A binder for this site on the protein with UniProt accession Q5JF28 faces a chemically mixed surface. Small and nonpolar side chains on the target's helices lie among arginines, lysine and glutamates, whose charges are costly to take out of water.

The target sequence is: MERERLIKTVEAILRGAGYRVARLDLKGSCFDLVASRLFLLLFIKATVNIDTITEEQAEDLKRLAKFFKASPLIVGLRSKSGELEEGVVYERFGIYALRPETLYDALLNNELPAVFAERGGLYVRINGELLRELREKHGYSVNELAQLLGVSRKSLLNYERGEQAVSLDVAIQLEEIFDEALAEPIDILRAKVEADLNVKPETPLEREVFERLKKLGLGLVKVKKAPFNAISTEDDIRLLTGIDERKTRSTIKRAEMVAEVGRIVNSGGVFILEKTKAEVVSEVPLIPKESLEEVKDADELIELIDKLKKEIKEKLFS

The starting design, a 107-residue helical minibinder, is: DPELREARRLLSIAIYLMHLAVRLLQEGRPERAADLMTWALRIVQLAIELAQSTGSDDRAIQLLQEAITLMHQAIDLARNGDVDTALELLQRAYDLIQEALEILSKS

Backbone model:
Amino acid sequence: MERERLIKTVEAILRGAGYRVARLDLKGSCFDLVASRLFLLLFIKATVNIDTITEEQAEDLKRLAKFFKASPLIVGLRSKSGELEEGVVYERFGIYALRPETLYDALLNNELPAVFAERGGLYVRINGELLRELREKHGYSVNELAQLLGVSRKSLLNYERGEQAVSLDVAIQLEEIFDEALAEPIDILRAKVEADLNVKPETPLEREVFERLKKLGLGLVKVKKAPFNAISTEDDIRLLTGIDERKTRSTIKRAEMVAEVGRIVNSGGVFILEKTKAEVVSEVPLIPKESLEEVKDADELIELIDKLKKEIKEKLFS
Amino acid sequence: DPELREARRLLSIAIYLMHLAVRLLQEGRPERAADLMTWALRIVQLAIELAQSTGSDDRAIQLLQEAITLMHQAIDLARNGDVDTALELLQRAYDLIQEALEILSKS
């Protein structure tokens, strides 16, 4: 299956570059892989056709990336317009999209891409100050260089001010004229994104649990397309927080994924269920919502979580 | 054993990369194939380090070290355009890694 091969390829690239990786198996998730190395953190949606990502998925991917100070990426092979080109960065919903080969070159060959696709073709951002210095050193007026490049005087001034990218053809011409590296690389590994973190609860149970968590002093960043419903946070506390009515096979699988993701993003995990006995799945506690009324604040919630994890660990090794 | 499980997972990934490299060689893309083979080689080296840390079977380690030698040779041959010989050495390396993986899976 083509998508499964793509995900395996991306995982192989990341692990070969020394990243710790968690891979998700969750249909409709906003990401398929999360990976870390040193201070770099990537959330990756792998999709064969990059135009199939939904707005809800993209917004959640950006929410996670913003919260964790990570770079979101879409890795794919095609768009509605055809095959993606190696070395070219595309953009969907404010998220960089690129081929696995482009990711490989960035991570293993230290060759960040410089060419991006926009309406009208391929473009490159250039060092405008260096362009101006080179133009003056070579004795060109703004008008003379603009004529040589086949662009308007206004465009050339915008290039020198850093206000406008050049077409790929213009970038090639500039390299030929000045024999200097003018292209500025695109840092796909430290992309900054904007995201609206104000998302309402989806169900009455979610709303009730969020209110109880807020009373404990936790802030919440709600997501719709992840193995968890929210990130619960206060100061140093970060909990990947799932919410279900009862423990099901789906709940267990999501808890396993939360544990994996939590290891990569250095966060704890918890599931709050309407009906359950307290237990632990893959180091992620599943607790009844009533347990939130039995603790006074976020610190006591963490103590409860740690106690449950310790008790299960002792049983497994006794 | 977590380190042994990670070593086995790394070897599975290396095998997958080697399959991709074979396809690239057959498609006339030896430069990309050599890059993937270089990545697979690094992954096998990491797997050896993990397996050694667990006191794993010396036979499995010997097989993986032999596979690395063949992979180095295959990478050089691919970059020099000797695709047929590179494919032969990759198949031999693949067989060695598979045998090592089976040994490590029984511990």

All structures and outcomes here are a model's predictions, plausible but untested by experiment. The starting design, which the model cannot place reliably on the target, is the first running best.

Round 1 tries Asp35→Met/Leu46→Glu, and the design ranks just as poorly. Removing one carboxylate from helix 2 and adding another still gives no dependable pose, so neither substitution is kept.

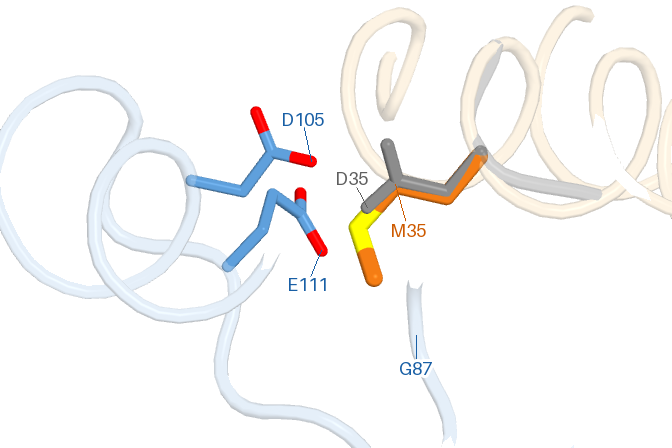
Asp35→Met near target Gly87, Asp105 and Glu111, with the old binder overlaid on the new pose, the old side chain gray, the new one orange and target residues blue. The close-ups each come from a single predicted structure, whose polar contacts are dashed; some don't hold up in repeat predictions, and the text doesn't count them.

Round 2 brings Tyr16→Glu/Thr38→Arg/Trp39→Leu/Arg42→Leu/Thr85→Lys, a large predicted gain that becomes the running best. The binder now docks, with Leu39 against target Ala12 and Ile13, and Leu42 over target Gly16. Alanine and glycine let a neighboring helix come close, and leucines plausibly fit there better than bulky tryptophan or charged arginine. Glu16 forms salt bridges with target Arg5 and Lys8, Arg38 hydrogen-bonds to target Tyr104, and Lys85, on helix 4, makes no lasting contact. No single substitution can take the credit.

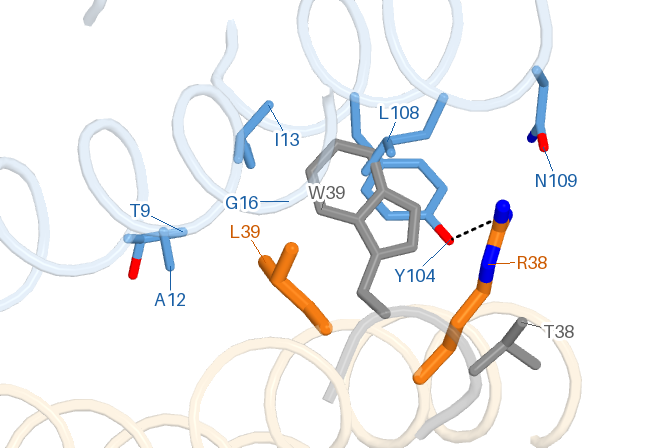
Trp39→Leu/Thr38→Arg with target Thr9, Ala12, Ile13, Gly16 and Tyr104.

Round 3, Ile13→Leu/Arg32→Tyr/Asp35→Met, leaves the ranking about level and is not kept. Leu13 extends its packing from target Lys8 to Glu11 and Ala12, and Met35 lies against target Glu101 and Tyr104, removing an acid from beside target Asp105. However, Arg32's salt bridges to target Glu86 and Asp105 disappear, as does binder Arg29's to Glu86. Added packing may roughly offset the lost pairing.

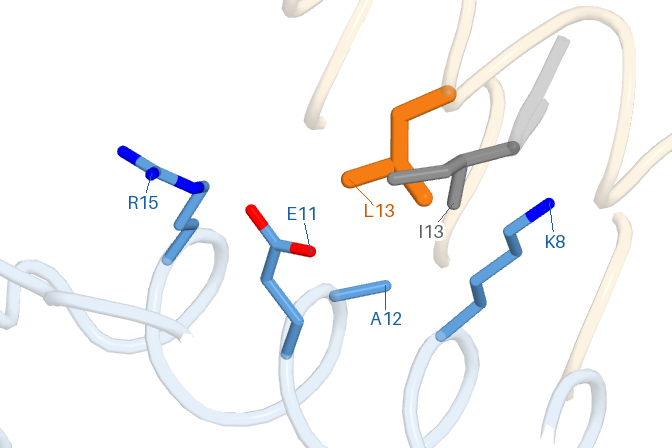
Ile13→Leu with target Lys8, Glu11, Ala12 and Arg15.

In round 4, Glu31→Lys/Arg32→Tyr/Leu46→Glu is predicted to be very harmful and is discarded. The model can no longer place the binder. Glu31 had no stable partner and Leu46 only grazed target Arg15, so suspicion falls on losing Arg32's salt bridges, though that change is not isolated.

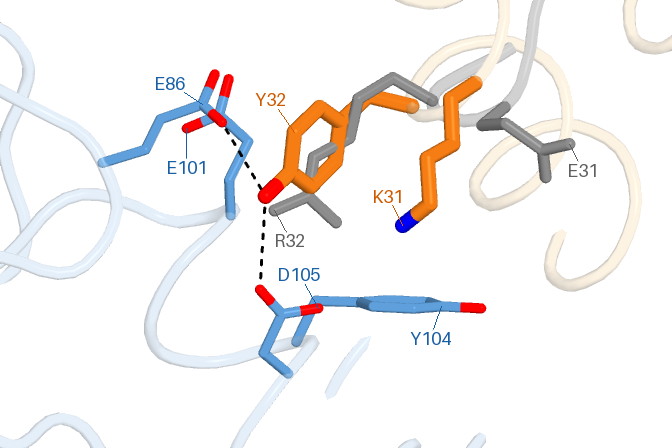
Arg32→Tyr/Glu31→Lys with target Glu86, Glu101, Tyr104 and Asp105.

Round 5 tests Leu20→Phe/Arg32→Tyr/Leu46→Glu, which ranks far lower and is dropped. Leu20 had rested on target Arg5, but no reliable pose remains to inspect. Unlike round 3, this round and the previous one remove Arg32 while retaining Asp35, perhaps leaving that acid uncompensated beside target Asp105.

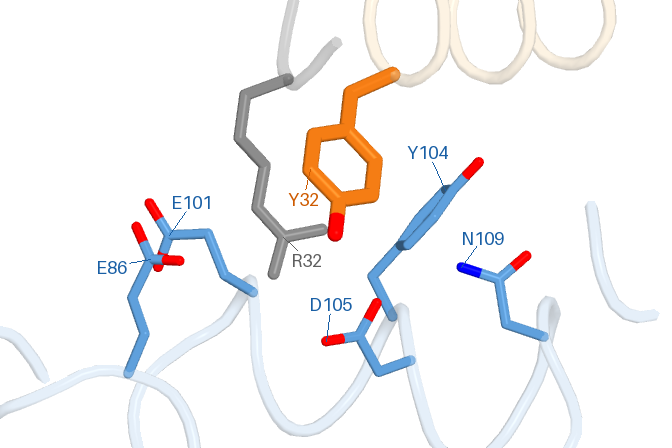
Arg32→Tyr with target Glu86, Glu101, Tyr104, Asp105 and Asn109.

With Arg29→His in round 6, the design is much less likely to bind, by the model, so arginine stays. This loop residue had paired with target Glu86; with the shorter, mostly neutral histidine, the docking becomes uncertain. Round 3 loses the same bridge without a net penalty, so that contact does not fully explain the result.

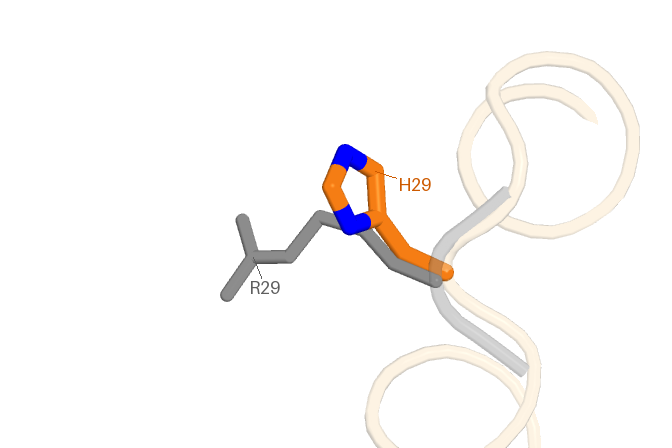
Arg29→His, with the old binder overlaid on the new pose and no target residue near enough to draw.

Round 7 combines Ile13→Leu/Leu46→Glu for a slight predicted gain, and both carry forward. Position 13 still packs against target Lys8, while Glu46 turns a glancing contact with target Arg15 into a salt bridge. Binder Leu10 also reaches that arginine, and Asp35 gains a hydrogen bond to target Tyr104. The new charge pair is an attractive explanation, but Leu13 may contribute.

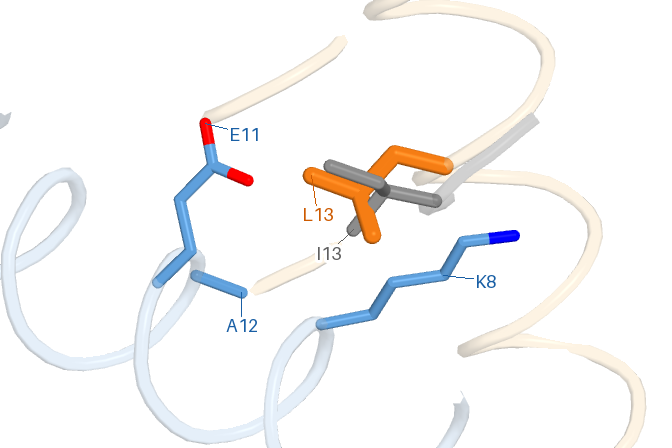
Ile13→Leu with target Lys8, Glu11 and Ala12.

Round 8 makes Leu20→Phe alone, which ranks worse and is set aside. Either side chain leans from helix 1 onto target Arg5, so the contacts offer no explanation.

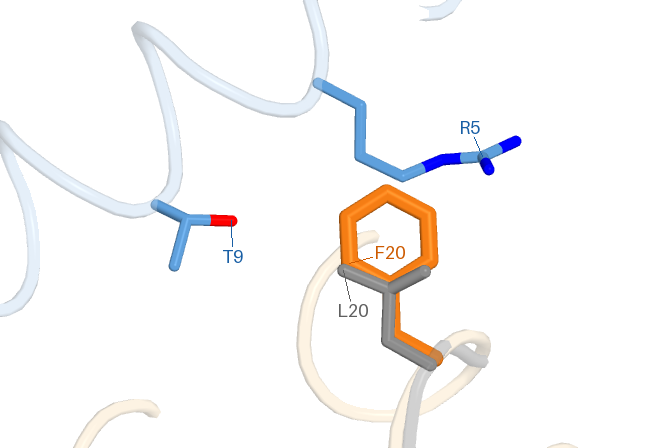
Leu20→Phe with target Arg5 and Thr9.

Asp35→Met, in round 9, is a slight predicted loss and is not adopted. Methionine keeps the packing on target Tyr104, adds target Glu101 and removes the like charge near target Asp105, but gives up the hydrogen bond to Tyr104. Binder Arg32 switches from Asp105 to Glu101, binder Arg29 leaves target Glu86, and both approach target Arg99. These shifts may outweigh the extra packing.

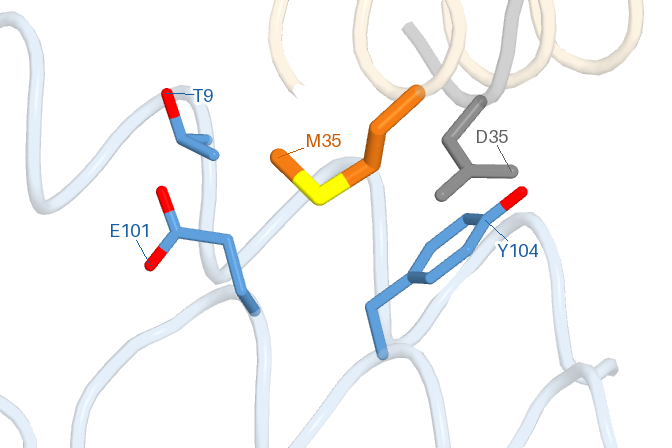
Asp35→Met with target Thr9, Glu101 and Tyr104.

Round 10 tries Leu20→Phe/Arg23→Glu, which is predicted to be harmless but no improvement, so the running best stands. Phe20 again touches target Arg5, while position 23 goes from repelling that arginine to forming a salt bridge with it. Comparison with round 8 suggests that the charge reversal pays back the cost of phenylalanine.

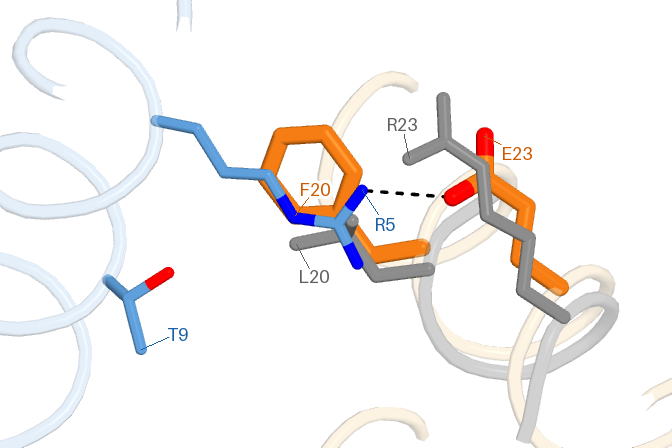
Leu20→Phe/Arg23→Glu with target Arg5 and Thr9.

In round 11, Arg23→Glu/Asp35→Met ranks about the same and is not retained. Glu23 pairs with target Arg5, Met35 packs as before, and the binder's arginines shift much as in round 9. Glu16 also loses its bridge to target Lys8. Again, Glu23 seems to offset an otherwise costly substitution.

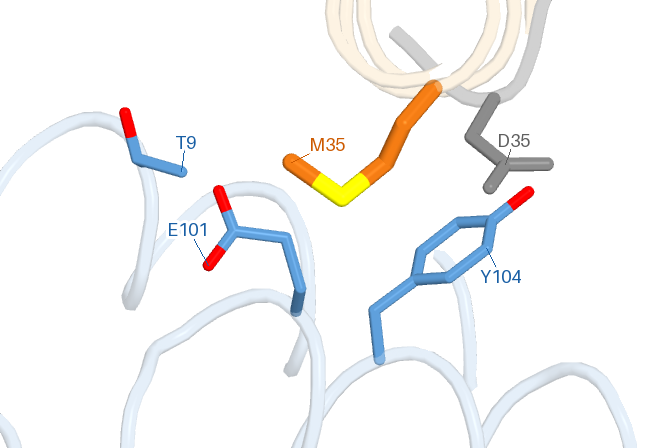
Asp35→Met with target Thr9, Glu101 and Tyr104.

Round 12 joins Leu20→Phe/Arg23→Glu/Arg32→Tyr/Asp35→Met, and the result ranks slightly higher, becoming the running best. Phe20 and Glu23 engage target Arg5. Tyr32 and Met35 trade polar bonds for packing around target Glu101 and Tyr104, and binder Leu36 meets target Thr9, although binder Arg29 exchanges its bridge for a position near target Arg99. Positions 32 and 35 may be coupled, since Tyr32 has so far been tolerated only alongside Met35.

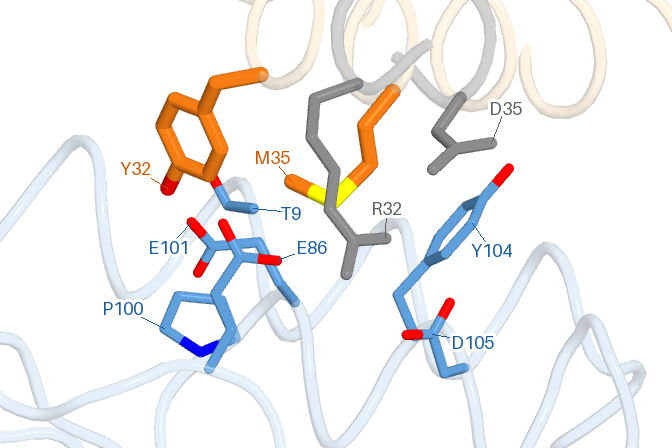
Arg32→Tyr/Asp35→Met with target Thr9, Glu86, Glu101, Tyr104 and Asp105.

Round 13, Leu17→Val/Phe20→Gln/Arg38→Tyr, is a large predicted loss and is rejected. Leu17 had packed against target Lys8, whereas the shorter valine only brushes target Ala12. Gln20 swaps packing on target Arg5 for a hydrogen bond to target Thr9. Tyr38 loses arginine's hydrogen bond to target Tyr104, scarcely reaching that residue or nearby Leu108. Both helices seem to loosen, and the blame cannot be apportioned.

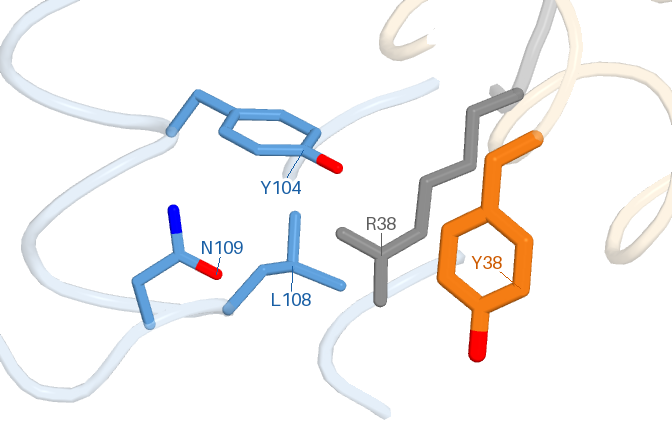
Arg38→Tyr with target Tyr104, Leu108 and Asn109.

After Glu6→Trp/Met35→Val in round 14, the design ranks far worse, and neither is kept. Glu6 had paired with target Arg15. Now the binder sits differently, with Trp6 on target Pro100, Glu101 and Tyr104, roughly Met35's former place, and Val35 on target Arg15. The large ring may compete for a patch that valine covers poorly.

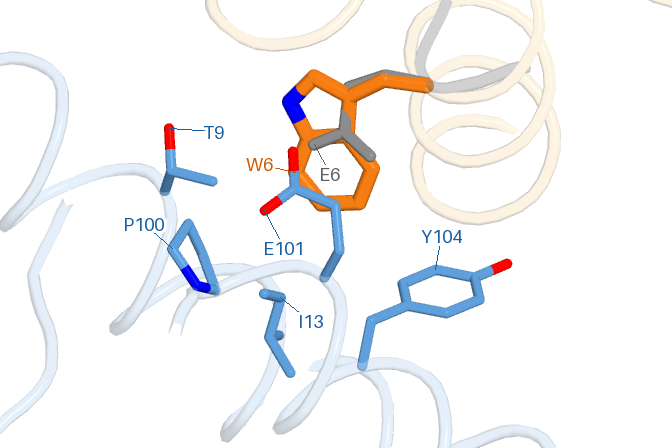
Glu6→Trp near target Pro100, Glu101 and Tyr104, with the old binder overlaid on the new pose.

Round 15 introduces Arg9→Asp/Glu31→Lys/Thr69→Glu, which is predicted to be slightly helpful and carries forward. Replacing Arg9 sacrifices a salt bridge to target Glu11 but removes a positive charge near target Arg15. Lys31, unlike the glutamate before it, pairs with Glu86 in a target loop. Neither Asp9 nor Glu69, on helix 3, holds a steady contact. Better charge matching is a plausible reason for the shared gain.

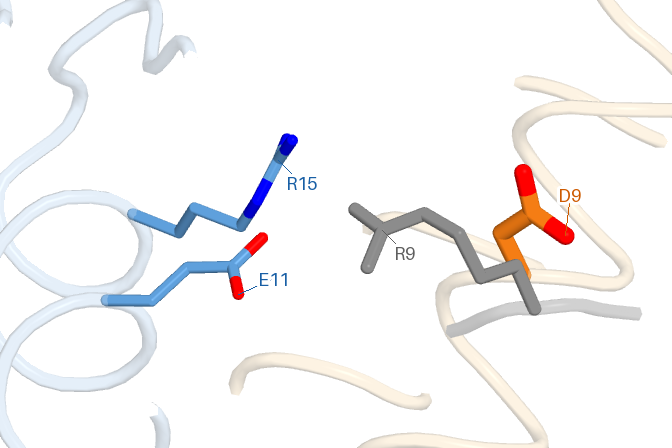
Arg9→Asp with target Glu11 and Arg15.

In round 16, Phe20→Glu makes the design less likely to bind, by the model, so phenylalanine stays. Glutamate lies against target Arg5 as the ring did, but forms no salt bridge. Despite added packing by binder Leu13 and Arg38, another acid between binder Glu16 and Glu23 may cost more than it returns.

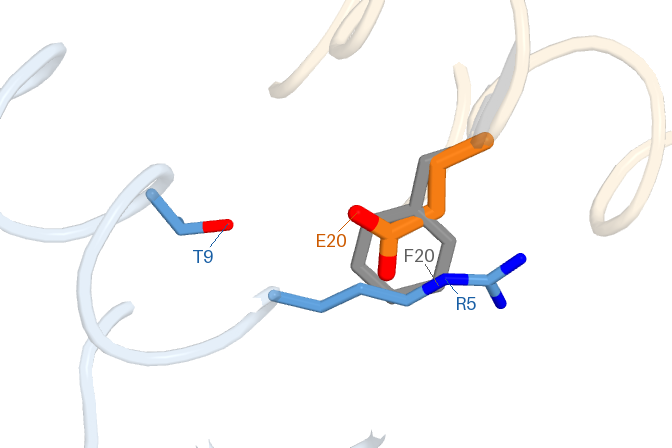
Phe20→Glu with target Arg5 and Thr9.

The overall best is the design from round 15, which ranks far above the start and has a confidently predicted interface: DPELREARDLLSLAIELMHFAVELLQEGRPKYAAMLMRLALLIVQEAIELAQSTGSDDRAIQLLQEAIELMHQAIDLARNGDVDKALELLQRAYDLIQEALEILSKS

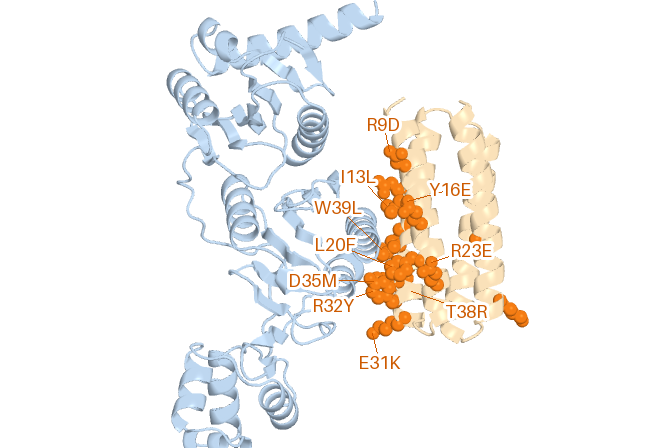
The final complex, with the target pale blue, the binder pale orange and side chains that differ from the start as orange spheres.

The predictions favor a nonpolar center on binder helices 1 and 2. Leu17, Leu36, Leu39, Leu42 and Ile43 cover the target helix around Thr9, Ala12, Ile13 and Gly16, with Leu10 and Leu13 against its long charged side chains. Alongside, Tyr32 and Met35, best introduced together, cover the patch at target Glu101 and Tyr104, and Arg38 supplies a hydrogen bond. Position 20 fares best with a nonpolar side chain on target Arg5, though phenylalanine alone ranks below leucine.

Around that center, the model favors opposite charges: glutamates at binder positions 6 and 46 for target Arg15, at 16 for target Lys8 and at 23 for target Arg5, and lysine at 31 for target Glu86. It disfavors histidine in place of Arg29, glutamate at 20, and Tyr32 with Asp35 retained. Valine at 17 or 35, glutamine at 20, tyrosine at 38 and tryptophan at 6 also merit caution, although each is seen only in combination.